Mutations in a nanobody directed at an actinomycete acyltransferase

The nanobody covers a largely hydrophobic helix face and an adjoining loop and strand on its target, an actinomycete protein from the sortase and related acyltransferases group. All structures and binding effects described here are computed predictions, and none has been measured.

Target sequence: MYVHPDARGRGIARALLEALIDSTEAAGIWTIQSGVFPENTASLALHRGLGFREIGLRERIGRHRGTWRDVVLIERRSRTVGRDA

Starting nanobody: QVQLQESGGGLVQPGGSLRLSCAASGLTSNYLAMGWFRQAPGKEREFVAMIVFSSDTIDYADSVKGRFTISRDNGKNTVYLQMDSLKPEDTAVYYCAAVRARIYGPLYAGLDISWGQGTQVTVSS

Here is the predicted structure of the unmutated complex.
């Protein structure tokens, strides 16, 4: 998930992420995946607090401002959707 | 498909006020938030204000805090931006934005932003 850099306050970012989680579960979607730069520890902490886990580091997956950048792939797996009965 | 129609822009003197409106049609239950962005000539589009529907969480850009107020009609698809104490640096095209949960496949979903056509606000003496 991407929040515009000027979207200030952890409150709006948390609220959007919570709303996304609720909406995806209501639609029957069993996973949410996102990429976060490793140095963005605030974003990683926010996502972890909402049930995301680190899947892995994708080394030099893209070029950003002339520099190859690593991206941490994170995922939240629904606890209710996508289960066998 | 959401459609967003802004109104209320215009020419105003420094210190004046304007109230922008954004009427949305086609807001389905997967829309999570509405808000305002702006773009001045030669600059990137920047965040102004947003309200998340489920929690009524509101946030503002630092440059407009205390001067601008976002609100919406209860149960209605209209969002407002009250702009007080306007300054020349507030001159920009103001865009309404709607944020939805978009499903990209069975494995994942994300946030998607729809934009209105914009309304010009000019603050000049």
């Amino acid at each position: 998930m991407y929040v515009h850099p000027d979207a200030r306050g952890r409150g709006i970012a948390r609220a959007l992420l919570e709303a996304l989680i609720d909406s995806t579960e209501a639609a029957g979607i069993w996973t949410i995946q996102s990429g976060v730069f490793p140095e963005n520890t605030a974003s990683l902490a926010l996502h972890r607090g909402l049930g995301f886990r680190e899947i892995g580091l994708r080394e030099r997956i893209g070029r950003h401002r002339g520099t190859w950048r690593d991206v941490v792939l994170i995922e939240r797996r629904s606890r209710t959707v996508g289960r066998d009965a | 498909q959401v459609q967003l129609q802004e109104s209320g822009g215009g020419l105003v003197q420094p210190g004046g006020s304007l109230r922008l409106s954004c009427a949305a049609s086609g807001l389905t239950s997967n829309y999570l938030a509405m808000g305002w962005f702006r773009q001045a000539p030669g600059k990137e589009r920047e965040f102004v204000a947003m309200i998340v529907f489920s929690s009524d969480t509101i946030d503002y850009a630092d440059s407009v805090k205390g001067r601008f107020t976002i609100s919406r009609d209860n149960g209605k698809n209209t969002v407002y931006l009250q702009m007080d104490s306007l300054k020349p640096e507030d001159t920009a095209v103001y865009y309404c934005a709607a944020v939805r949960a978009r499903i990209y496949g069975p494995l994942y979903a994300g946030l998607d932003i729809s934009w209105g056509q914009g309304t010009q606000v000019t603050v000049s003496s």

Both chains are numbered sequentially, without an antibody numbering scheme. Each mutant is built on the current lead, initially the starting nanobody, and its mutations are carried forward only where stated.

1. Introducing T57Y and D59E in CDR2 is predicted to leave binding about the same. Tyr57 keeps threonine's contacts with target Ile12 and Ala15 and adds Gly11, while Glu59 hydrogen-bonds to the backbone of Gly11 and Ile12. Binder Val52 loses contact with Ile12 and Ala15, possibly offsetting these additions.

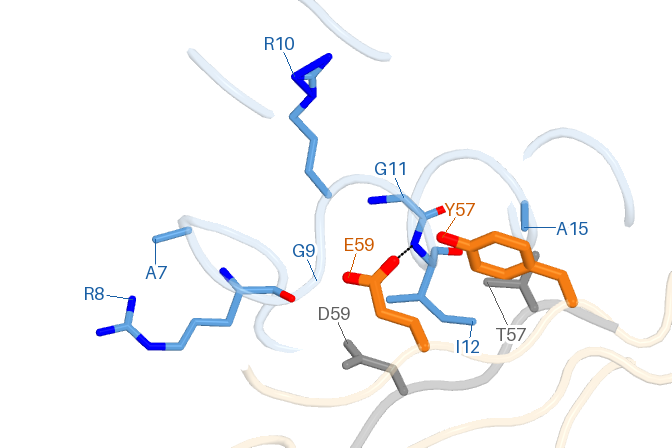
D59E and T57Y near target Gly11, Ile12 and Ala15, with old side chains in gray, new ones in orange and target residues in blue. Dashes in these pictures mark polar contacts in a single prediction; only those that persist from model to model count as bonds in the text.

2. The modelled affinity conferred by V52L, D59E, Y108P and G110T trails that of the current lead. No reliable complex emerges. Leucine may crowd the site Val52 occupies against target Ile12, Ala15 and Leu16, or proline and threonine may constrain CDR3, but the causes cannot be separated.

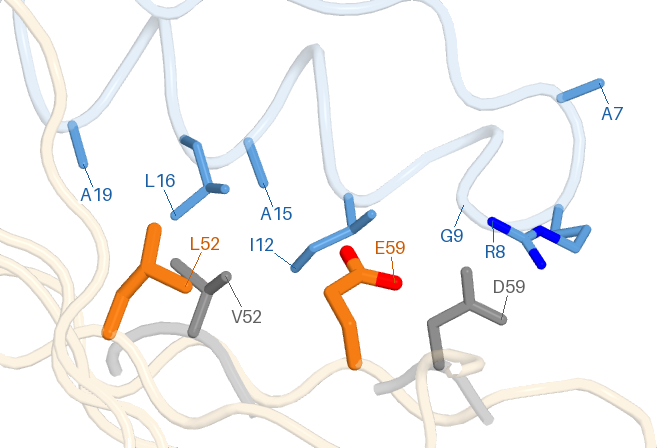
V52L and D59E near target Ile12, Ala15 and Leu16.

3. Relative to the current lead, I103L with L111Y in CDR3 seems to leave predicted complex formation unaffected. Leu103 meets target Ile29 as isoleucine does. Tyr111 retains leucine's contact with Leu20, adds Leu16 and hydrogen-bonds to the backbone of Leu16 and Leu17, while binder Ala109 leaves Thr24.

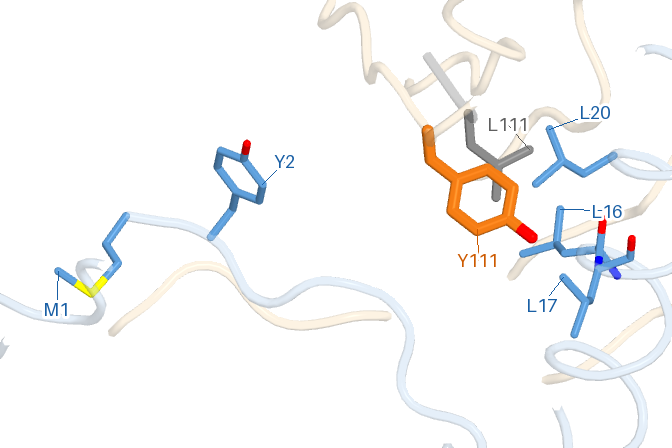
L111Y near target Leu16, Leu17 and Leu20.

4. D59E with I103P is predicted to preserve affinity. Glu59 lies against target Ile12, as aspartate does. Pro103 gives up the Ile29 contact, and binder Ala109 loses Thr24 while Val99 gains Leu16. The side chain at 103 appears dispensable.

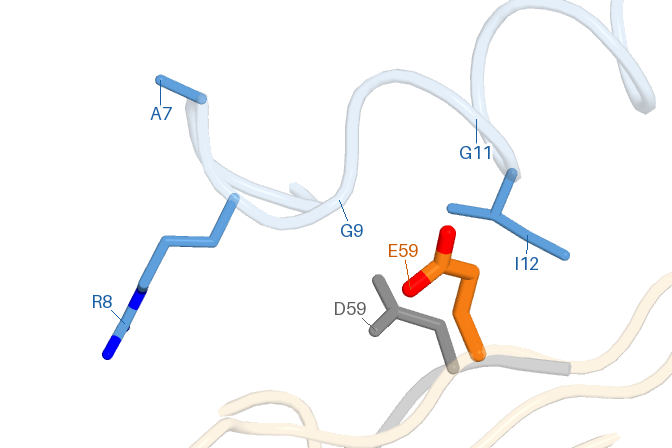
D59E near target Gly11 and Ile12.

5. The computed binding call for V99I with I103A is no appreciable change. The larger Ile99 turns a marginal contact with target Leu16 into real packing, whereas Ala103 only grazes Ile29. These hydrophobic changes may cancel, or both may be minor.

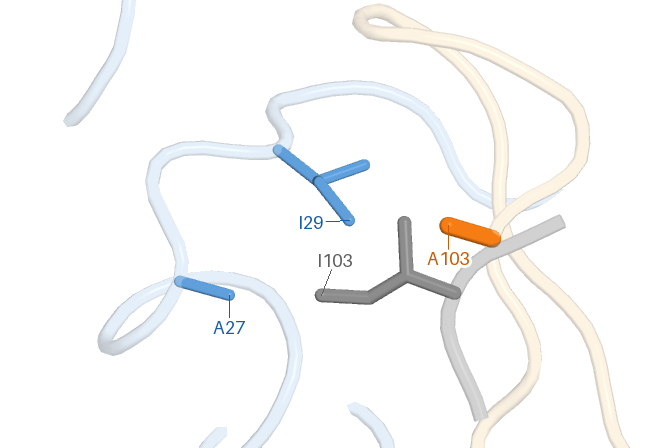
I103A near target Ala27 and Ile29.

6. Introducing Y108T and L111M is predicted to raise binding greatly. Thr108 settles against target Thr31 and Gln33, which tyrosine only brushes; a short, β-branched residue plausibly suits this strand. Flexible Met111 extends leucine's Leu20 contact to Leu16 and Leu17. Binder Val99 gains Leu16 and Ala109 loses Thr24. This mutant becomes the current lead.

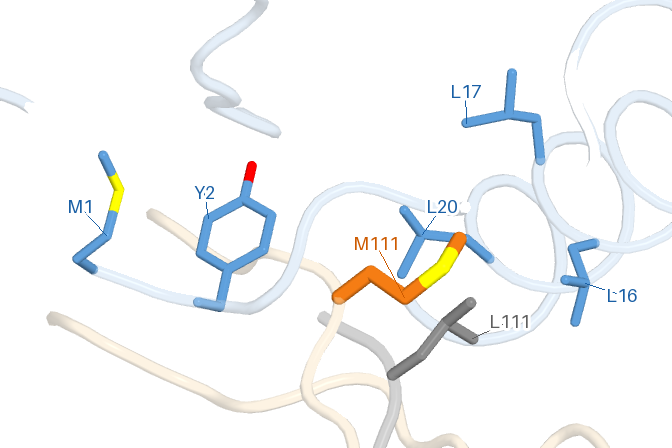
L111M near target Leu16, Leu17 and Leu20.

7. The modelled affinity conferred by M50W, S54F, S55H and D112V falls far below that of the current lead. No dependable pose is obtained. Met50 sits against target Ile12 and Leu16, where tryptophan may be too bulky. The other three original residues only skim Ala19, Ala15 and Tyr2, respectively, but their replacements could also contribute.

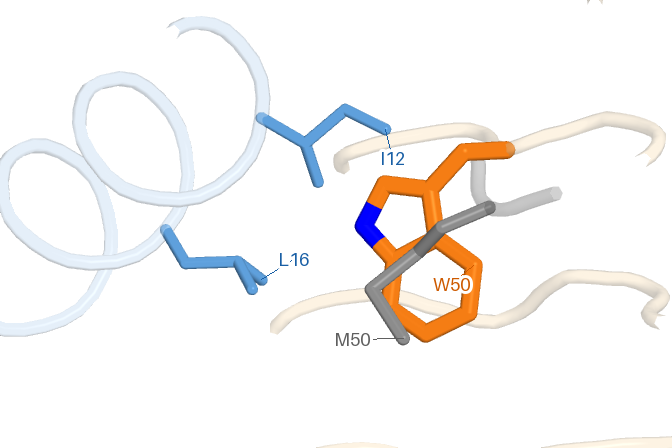
M50W near target Ile12 and Leu16.

8. D59N with D112M seems to strongly disfavor complex formation in the prediction, leaving the pose unresolved. Asp59 lies against target Arg10 and Ile12, whereas Asp112 hardly reaches Tyr2. Both mutations remove a negative charge, but these contacts do not explain so large a loss.

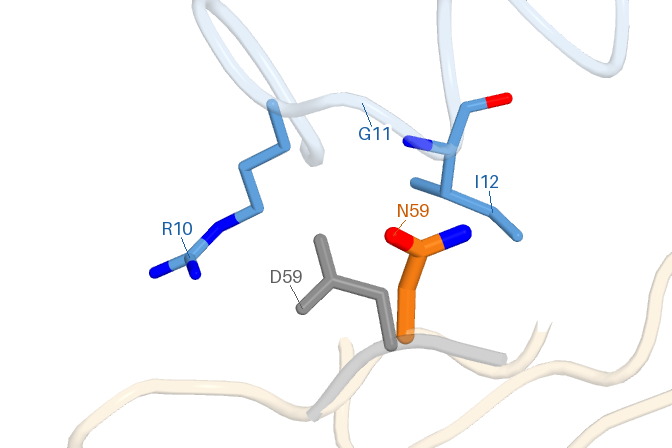
D59N near target Arg10 and Ile12, with the mutant laid onto the earlier design's pose.

9. S54Y with P106A is predicted to reduce affinity. Tyr54 reaches target Asp22 and Ala106 meets Trp30, where the original residues make only glancing contacts with Ala19 and Ile29. However, binder Ala109 loses its backbone hydrogen bond with Gln33. Removing proline may loosen CDR3's pairing with the strand.

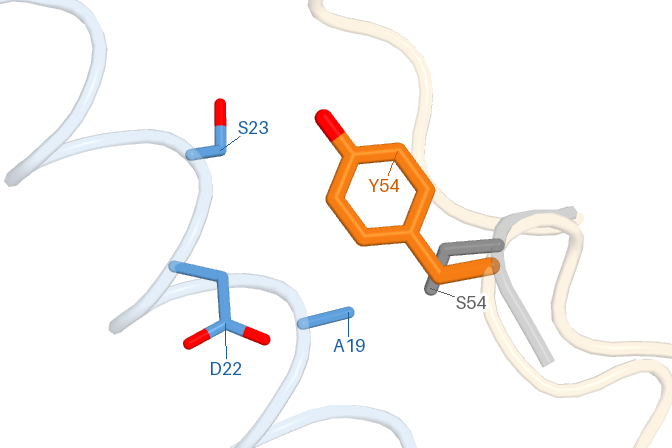
S54Y near target Ala19, Asp22 and Ser23.

10. The computed binding call for A101M with L107G in CDR3 is a gain. Met101 lies across target Leu20, Ser23 and Thr24, which alanine scarcely reaches. Gly107 gives up leucine's packing against Trp30 but keeps the backbone hydrogen bonds to Trp30 and Thr31. Fuller coverage of the helix is a plausible, though not isolated, cause. This mutant becomes the current lead.

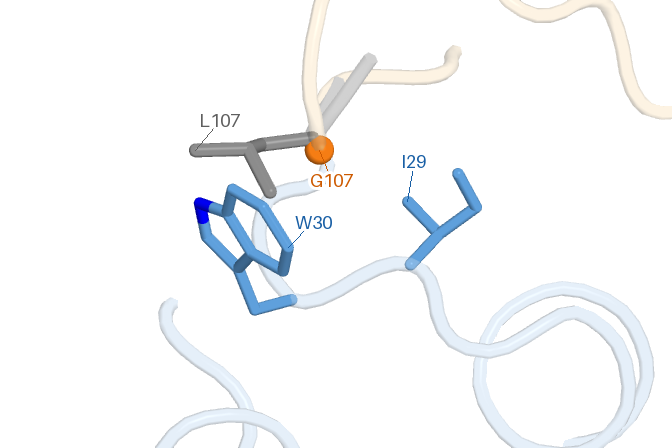
L107G near target Ile29 and Trp30.

11. Introducing T57A and M111L is expected to leave binding intact. Ala57 largely withdraws from target Ile12 and Ala15, and Leu111 covers Leu16 and Leu20 as methionine does. This tolerated reversion suggests that Thr108 matters more than Met111 in mutant 6, although the background differs.

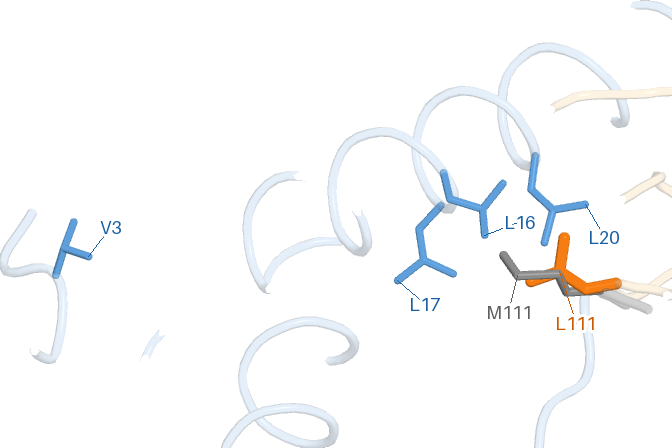
M111L near target Leu16, Leu17 and Leu20.

12. The modelled affinity conferred by A109T and I113A roughly equals that of the current lead. Thr109 keeps alanine's Ile29 contact and backbone bonds to target Thr31 and Gln33, and adds packing and a hydrogen bond with Thr24. In exchange, binder Met101 loses Thr24 and Gly107 loses its bond to Trp30. Position 113 stays off the interface.

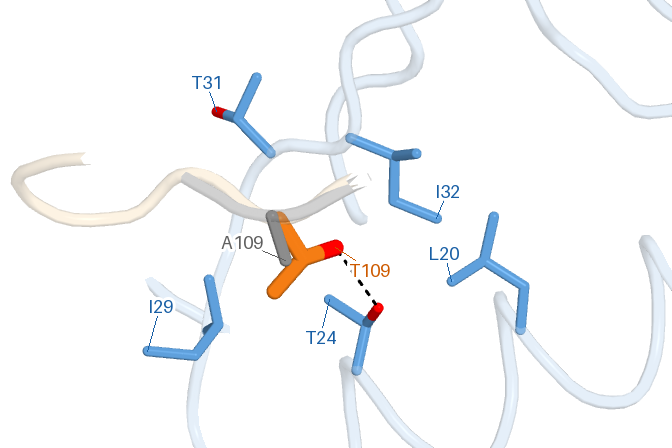
A109T near target Thr24, Ile29 and Thr31.

13. V52D, S55D, G107S and T108S together seem to strongly disfavor the modelled complex. Asp52 retains only traces of valine's packing against target Ile12, Ala15 and Leu16, and Asp55 makes no lasting contact. Ser107 keeps the strand bonds and adds Trp30 packing, while Ser108 trades Gln33 for Thr31. A carboxylate facing the hydrophobic helix is the likeliest liability, since it would shed water with little compensation.

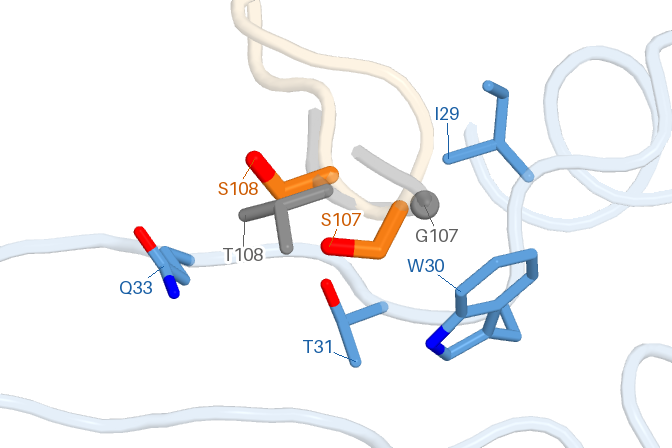
G107S and T108S near target Trp30, Thr31 and Gln33.

14. N30E, L32I, G107Q and T108V together are predicted to preserve affinity. In CDR1, position 30 remains peripheral to target Ser23, and Ile32 matches leucine against Leu16, Ala19 and Leu20. Gln107 rests on Trp30 and bonds to the backbone of Gly28 and Trp30. Val108, shaped like threonine, contacts Thr31 as well as Gln33, suggesting that the hydroxyl is unnecessary. Binder Thr57 loses Ile12.

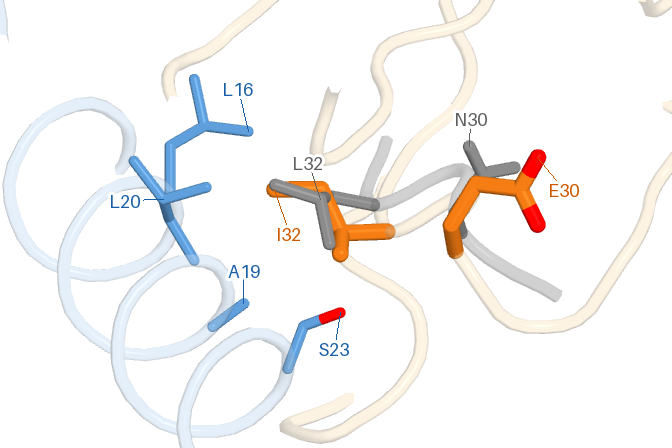
L32I and N30E near target Leu16, Ala19, Leu20 and Ser23.

15. The computed binding call for T57N with D59M is essentially no change. Asn57 loses target Ile12 and only brushes Ala15, while Met59 adds Gly11 to aspartate's Ile12 contact. Binder Val52 loses its helix contacts, but Phe47 gains Ile12 and Met111 gains Leu17. Position 59 apparently needs no charge.

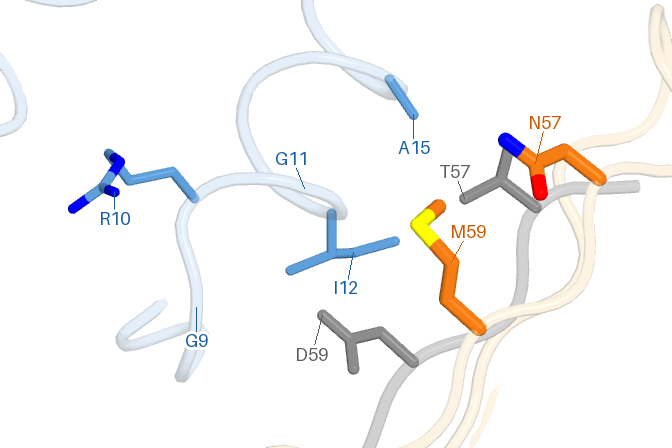
D59M and T57N near target Gly11, Ile12 and Ala15.

16. Introducing L32D and P106I is predicted to lower binding sharply. Asp32 abandons leucine's packing against target Leu16 and Ala19 and only grazes Leu20, while Ile106 draws closer to Trp30. The pose shifts, creating some contacts but separating binder Met50 from Ile12 and breaking the salt bridge from binder Glu44 to target Arg65. Charge on the hydrophobic face is again suspect, as is the loss of proline.

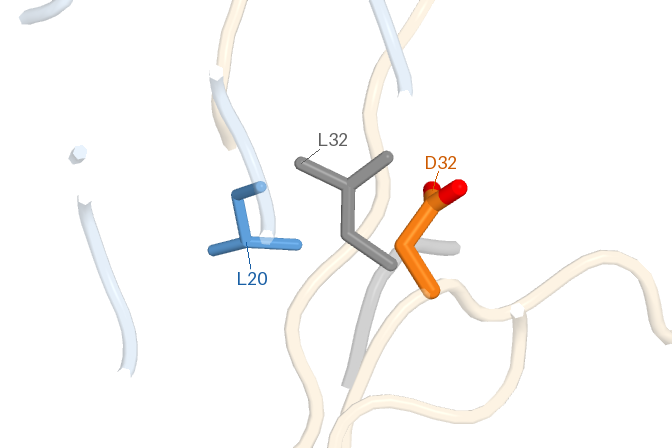
L32D near target Leu20, with the old binder laid onto the new pose.

17. The modelled affinity conferred by A33G, M101Y, R102V and Y104L exceeds that of the current lead. Tyr101 keeps methionine's contacts with target Leu20, Ser23 and Thr24 and adds Ile29, so its broad ring may help by spanning helix and loop. Gly33 and Val102 make no persistent contact, and Leu104 just reaches Gln33. Binder Thr108 gains Thr31 and Thr57 loses Ile12. All four mutations enter the current lead, with their shares unresolved.

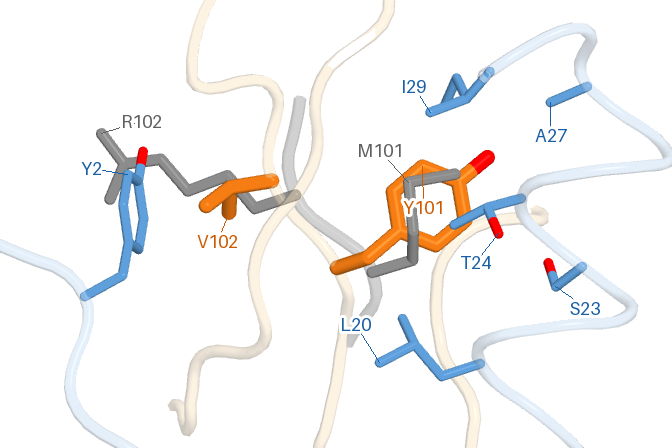
M101Y and R102V near target Leu20, Ser23, Thr24 and Ile29.

18. D59I with A109H seems to strongly disfavor predicted complex formation, and no trustworthy pose results. In the current lead, Asp59 contacts target Ile12, while Ala109 sits against Ile29 and pairs with the backbone of Thr31 and Gln33. Histidine may be too large for a site that accepts alanine and threonine, though isoleucine at 59 could also be responsible.

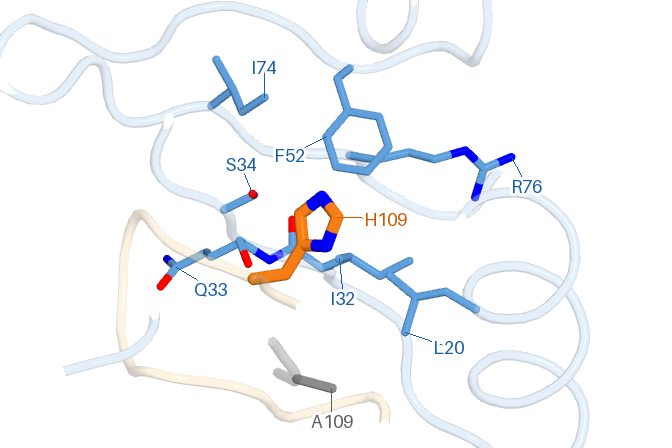
A109H near target Leu20, Ile32 and Gln33, with the mutant laid onto the earlier design's pose.

The best design overall is mutant 17, which carries A33G, A101Y, R102V, Y104L, L107G, Y108T and L111M. It is predicted to bind far better than the starting nanobody, with a confidently modelled interface.

Final nanobody: QVQLQESGGGLVQPGGSLRLSCAASGLTSNYLGMGWFRQAPGKEREFVAMIVFSSDTIDYADSVKGRFTISRDNGKNTVYLQMDSLKPEDTAVYYCAAVRYVILGPGTAGMDISWGQGTQVTVSS

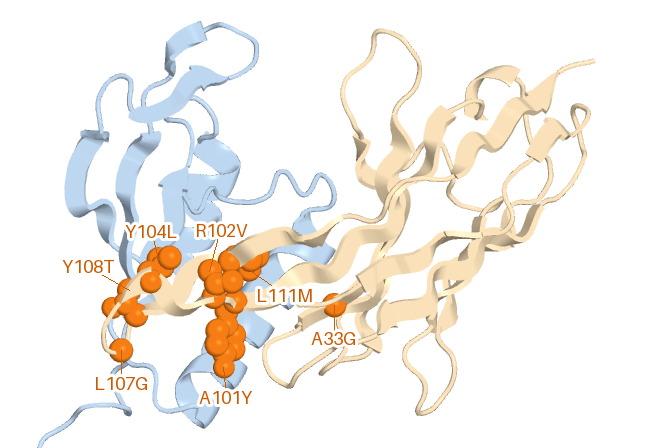
The final complex, with the target in pale blue, the binder in pale orange and side chains that differ from the start as orange spheres.

Against this target, the predictions favor hydrophobic coverage of the helix combined with backbone pairing to the strand. Binder Leu32, Met50, Val52, Val99 and Met111 cover target Ile12, Ala15, Leu16, Ala19 and Leu20, where medium-sized nonpolar side chains fit best. Position 101 favors a large residue such as methionine or tyrosine that reaches Ser23 and Thr24. Binder residues 107 and 109 hydrogen-bond to the backbone of target Trp30, Thr31 and Gln33, with threonine or valine suited to 108 and alanine or threonine to 109. Framework Glu44 adds a salt bridge to target Arg65, while positions 57, 103 and 107 accept varied side chains.

The predictions argue against aspartate at 32 or 52, added bulk at 50, 52 or 54, histidine at 109, asparagine or isoleucine at 59, and replacing Pro106 or Asp112. Each warning comes from mutants with several changes, so none is established alone. Extra hydrogen bonds also bring no predicted gain in the mutants that give up existing contacts elsewhere.